Engineer: How does a small helical binder grip a surface that mixes greasy side chains with charges and exposed backbone? The target is the Holliday junction resolvase RecU from Erysipelothrix.

Target sequence: MIQYPTGKKTYNKPSGTGVTSRRGMSLEEDINKTNDHYLTKDMAVVHKKPTPIQIVNVDYPSRNKAKITEAYFRQASTTDYQGVYKGYALDFEAKETKNKTLFPLTALHQHQLDHLAAVSRHGAIAFLIIRFWTIDETYLIFAKDFVPYISEKQVRSLPLSWIRTVGFQLESTYQIPCHYLDIINRVYIKECL

Starting minibinder: GLDDEARRSLLRIFERALERLREDDASPERIARVISMFASFAAAYGDEELERYFLRKYQEVLQ

Analyst: It has to cover the nonpolar patches while giving polar groups partners to replace water. All structures and binding changes here are computed, not measured.

Engineer: Evaluate asparagine in place of the binder's Ser40: better, worse or equivalent?

Analyst: Much better, by prediction. This second-helix position keeps its hydrogen bond to target Gln82 and, as the pose shifts, gains packing against Thr51, Pro52 and Ile53. The longer amide plausibly adds reach while staying polar. This becomes the reference, the design we edit next.

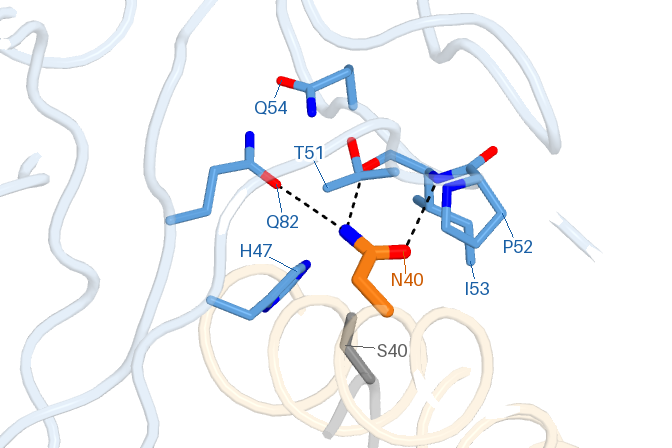
Asparagine in place of Ser40 near target Pro52 and Gln82, with the old side chain gray, the new orange and target residues blue. The close-ups each come from a single predicted structure, whose polar contacts are dashed; the text follows the consensus of the predictions, so the two can differ.

Engineer: Does arginine in place of Asp24, on the first helix, hurt or help?

Analyst: It hurts predicted binding badly. Aspartate only grazed target Tyr88; arginine packs there and hydrogen-bonds to the Lys86 and Gly87 backbone. But the binder shifts, and its Arg30 loses hold of that loop. Positive charge may be crowding beside binder Arg20.

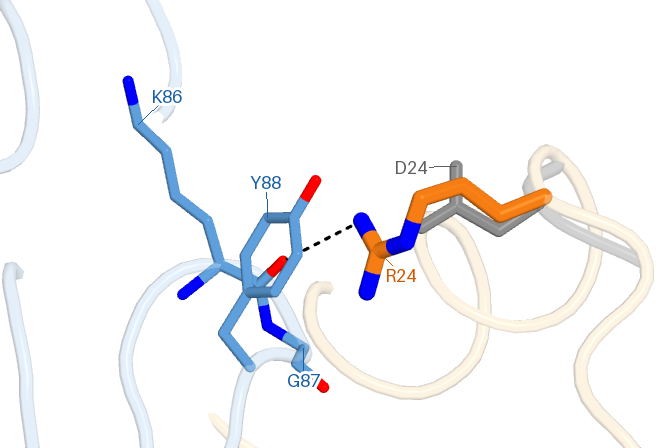
Arginine in place of Asp24, with target Lys86, Gly87 and Tyr88.

Engineer: Does proline in place of Ile13 damage the interface?

Analyst: Yes, binding likely suffers severely, and no reliable pose emerges. Isoleucine rested on target Asp42, Ala44 and Val45. Proline lacks a backbone NH and probably distorts the first helix.

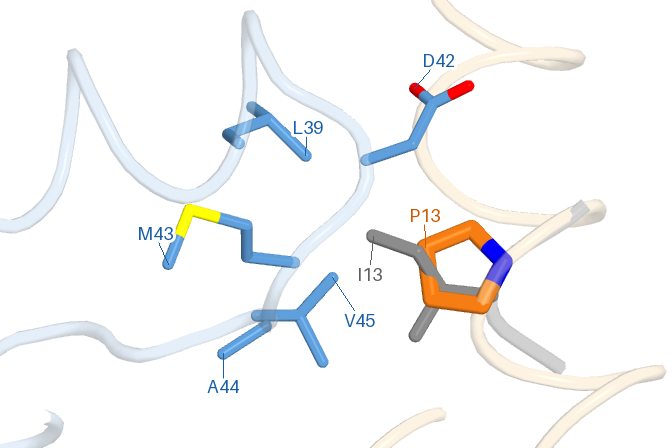
Proline in place of Ile13, with target Asp42, Ala44 and Val45.

Engineer: Histidine in place of Arg12, leucine in place of Asp24, phenylalanine in place of Pro28: stronger or weaker?

Analyst: Far weaker in the model, with no trustworthy pose. Arg12 had a salt bridge to target Asp42, which mostly neutral histidine would struggle to replace, and Pro28 touched target Ala66. No single edit can be blamed.

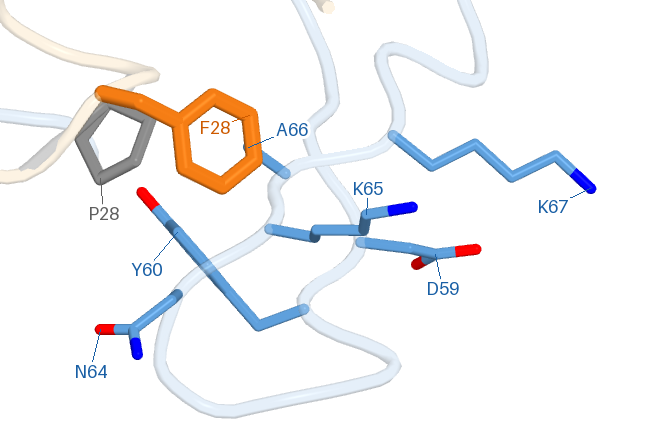
Phenylalanine in place of Pro28, near target Lys65 and Ala66.

Engineer: Evaluate asparagine in place of Arg20, arginine in place of Asp24 and leucine in place of Met37.

Analyst: A worse binder, as computed. Asn20 trades arginine's bonds to target Tyr88 and Glu191 for one to the Lys86 backbone, and Arg24 again grips that loop. Methionine lay across target Gln82, Gly83, Val84 and Ala89; branched leucine reaches only Val84, a possible cost.

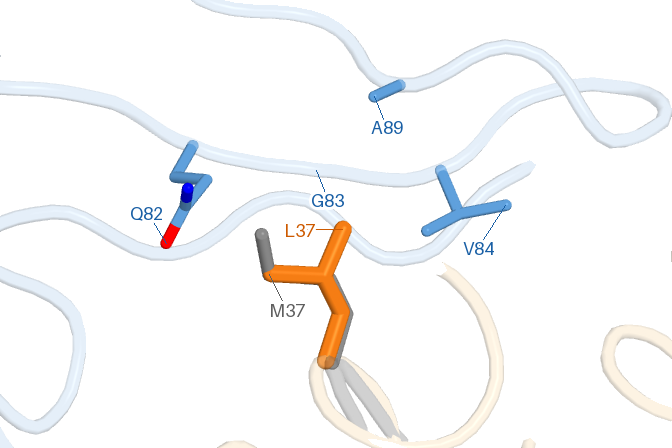
Leucine in place of Met37, with target Gln82, Val84 and Ala89.

Engineer: Say whether alanine in place of Leu10, asparagine in place of Arg20 and arginine in place of Asp24 hurt or help.

Analyst: They help greatly, the model predicts. Asn20 and Arg24 bond to the target loop's backbone as before, but Met37 stays. Leu10 packed on target Val45, which alanine merely brushes; in the shifted pose, binder Ser9 and Ile13 gain contact with target Leu39. Arg24 was unfavorable alone, so context matters: perhaps removing Arg20 eases repulsion and alanine lets the helix settle. All three edits enter the reference.

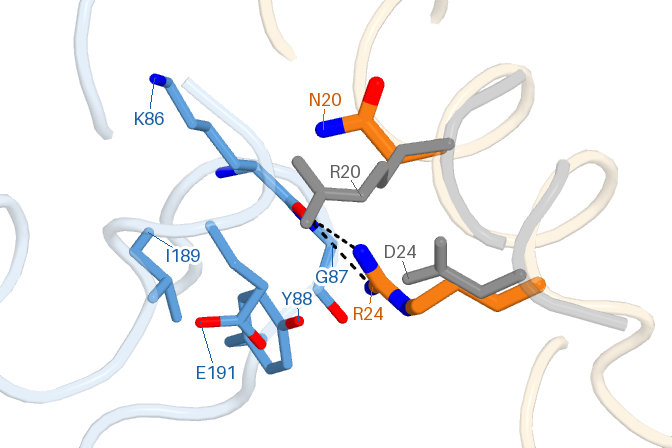
Asparagine in place of Arg20 and arginine in place of Asp24, with target Lys86, Gly87, Tyr88 and Glu191.

Engineer: Would phenylalanine in place of Ala10, leucine in place of Ile13 and glutamine in place of Asn40 damage the interface?

Analyst: Yes, heavy damage is expected, with no dependable pose. Ile13 fitted against target Leu39 and Asp42 through Val45, and Asn40 bonded to Gln82. A ring at position 10 may crowd that fit, though either other edit could contribute.

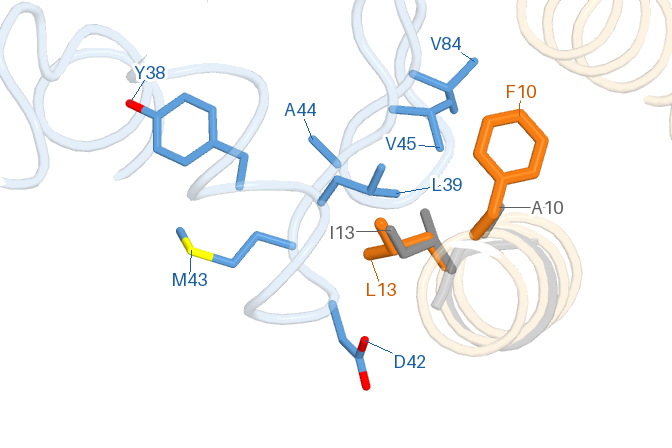
Leucine in place of Ile13 and phenylalanine in place of Ala10, near target Leu39 and Val45.

Engineer: Stronger or weaker with aspartate in place of Leu21?

Analyst: Much weaker, by prediction, and the pose is unresolved. Leucine, on the first helix, covered target Gly87. Burying a carboxylate against glycine probably costs hydration with little in return.

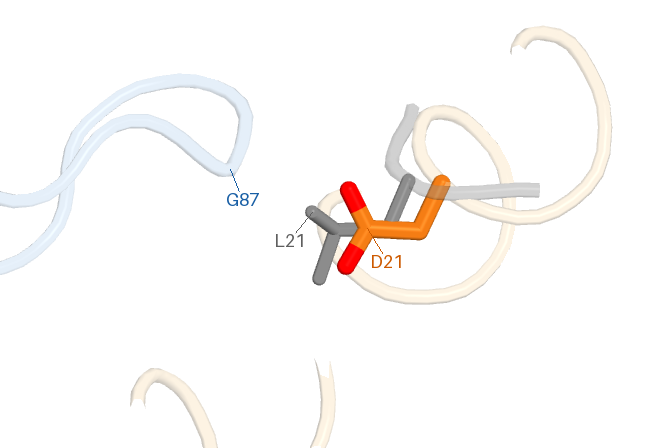
Aspartate in place of Leu21, with target Gly87.

Engineer: Evaluate arginine in place of both Leu2 and Ser9, with isoleucine in place of Phe41.

Analyst: Far worse as modelled, without a credible pose. Leu2 hardly touched the target, but Ser9 hydrogen-bonded to its Leu39 backbone and Asp42, and Phe41 spanned Leu39, Val45, Val46 and His47. Losing either the hydroxyl or the ring could matter.

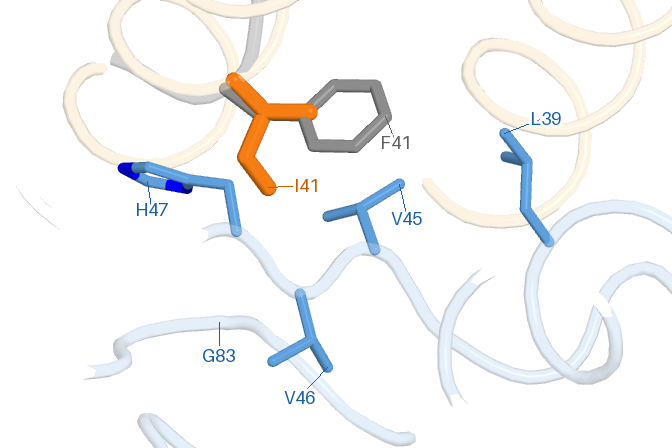
Isoleucine in place of Phe41, with target Leu39, Val45, Val46 and His47.

Engineer: Do threonine in place of Ser9, serine in place of Ala10 and glutamine in place of Arg30 hurt or help?

Analyst: They hurt predicted binding. Threonine packs on target Leu39 and Asp42 but makes neither of serine's hydrogen bonds, a plausible cause. Position 10 remains a glancing contact, and position 30 loses its faint touch on target Gly123.

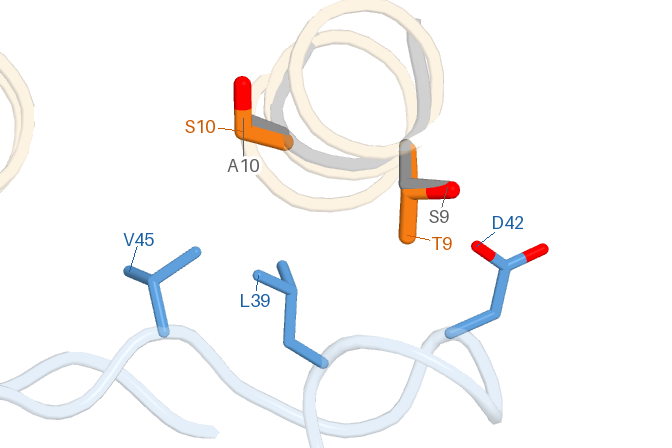
Threonine in place of Ser9 and serine in place of Ala10, with target Leu39, Asp42 and Val45.

Engineer: Is the interface damaged by methionine in place of Ser9, tryptophan in place of Phe38 and serine in place of the binder's Ala44?

Analyst: Yes, binding likely suffers greatly; no convincing pose appears. Methionine cannot copy serine's hydrogen bonds. Phe38 sat on target Val45 and Val84, and the alanine on target His47, so added bulk or polarity might also interfere.

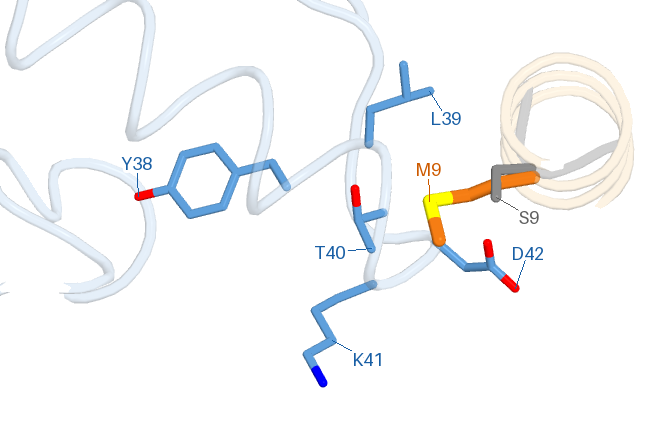
Methionine in place of Ser9, near target Leu39 and Asp42.

Engineer: Threonine in place of Ile13, glutamine in place of Arg24, tyrosine in place of Phe41: stronger or weaker?

Analyst: Far weaker, as computed. In a shifted pose, threonine keeps only target Ala44 and Val45, glutamine loses arginine's backbone bonds, and tyrosine misses Val46. The losses may add up.

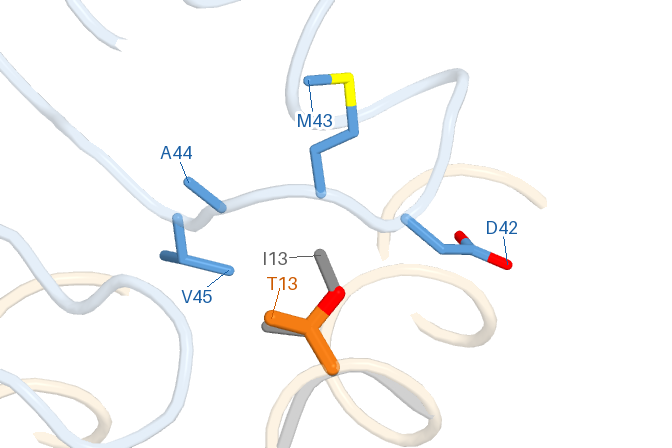
Threonine in place of Ile13, with target Asp42, Met43, Ala44 and Val45.

Engineer: Evaluate tryptophan in place of Phe41.

Analyst: About equivalent in predicted binding. The larger ring covers the same target residues, suggesting room for another aromatic, although binder Ser9 loses its bond to the target Leu39 backbone. The reference keeps phenylalanine.

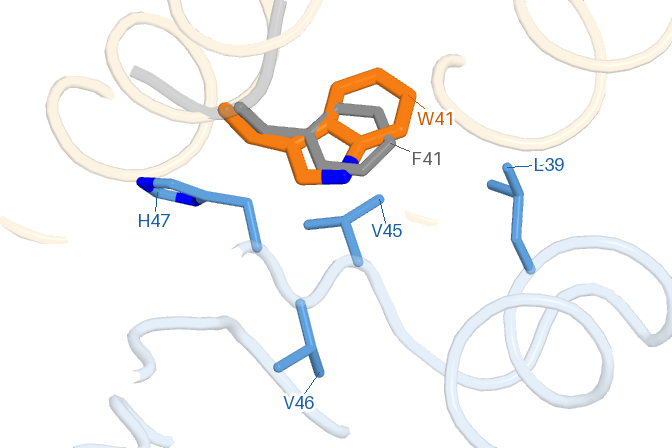
Tryptophan in place of Phe41, with target Leu39, Val45, Val46 and His47.

Engineer: Say whether proline in place of Ala10, glutamine in place of Arg16 and glutamate in place of Arg24 hurt or help.

Analyst: They hurt considerably in the model. Proline packs on target Leu39 but may strain the helix. Gln16 loses the bond to the target Asp42 backbone. Glu24 bonds to target Tyr88, but cannot donate to backbone carbonyls as arginine can.

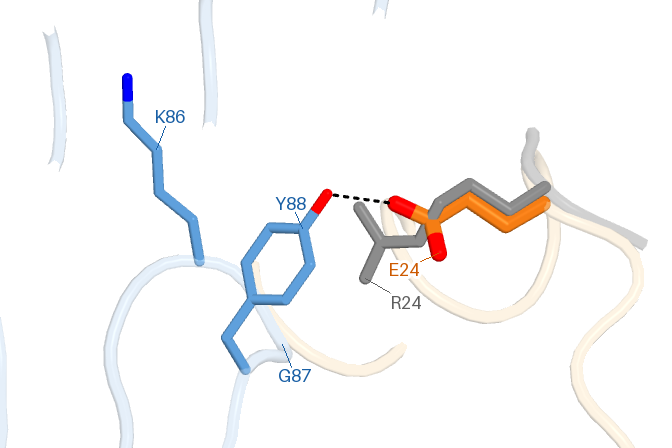
Glutamate in place of Arg24, with target Lys86, Gly87 and Tyr88.

Engineer: Would methionine in place of Ala6, phenylalanine in place of Arg24 and arginine in place of Met37 damage the interface?

Analyst: Yes, a large loss is expected, with no settled pose. Ala6 only skimmed target Leu39. Phenylalanine removes Arg24's hydrogen-bond donors, and Arg37 would bring charge to target Val84 and Ala89; either could be costly.

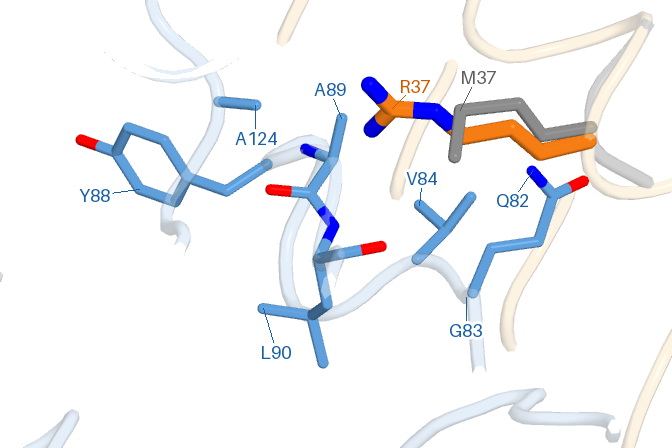
Arginine in place of Met37, with target Gln82, Val84 and Ala89.

Engineer: Stronger or weaker with tyrosine in place of both Leu2 and Asn40, and methionine in place of Arg16?

Analyst: Much weaker, by prediction. The pose moves, and position 2 loses its slight contact. Met16 packs on target Asp42 without arginine's backbone bond, and Tyr40 gives up the bond to target Gln82. Those missing polar links may explain it.

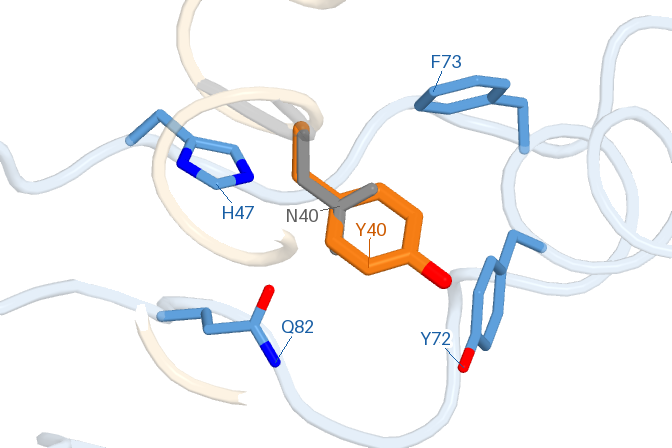
Tyrosine in place of Asn40, near target His47 and Gln82.

Engineer: Which design comes out best, and what does this target want?

Analyst: The one carrying Ala10, Asn20, Arg24 and Asn40, predicted to bind far better than the start.

Final sequence: GLDDEARRSALRIFERALENLRERDASPERIARVISMFANFAAAYGDEELERYFLRKYQEVLQ

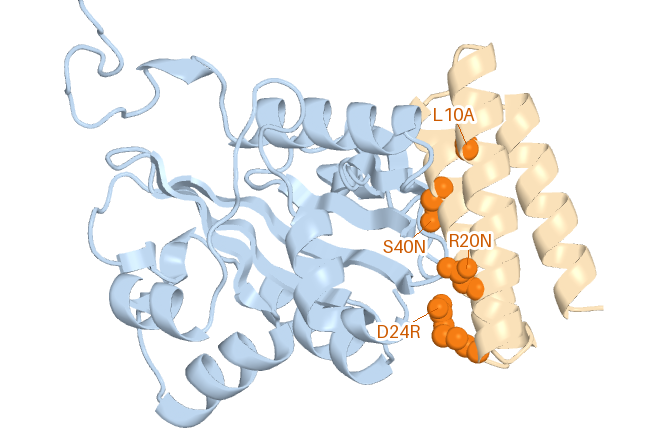
The final complex, target pale blue and binder pale orange, with changed side chains as orange spheres.

Analyst: The predictions favor a nonpolar center: binder Ile13, Val34, Met37, Phe38 and Phe41 over target Leu39, Val45, Val84 and Ala89, with Leu21 against Gly87. Tryptophan is tolerated at 41.

Around it, they favor hydrogen-bond donors: binder Ser9, Arg12 and Arg16 at target Asp42, Asn40 at Gln82, and Arg24 at the Lys86–Gly87 backbone, provided it comes with Asn20 and small Ala10.

They argue against proline within the first helix, acid at 21, and Arg24 added alone. Less certainly, since those edits came in groups, they disfavor bulk at 9 or 10, replacing Met37, and removing the surrounding donors.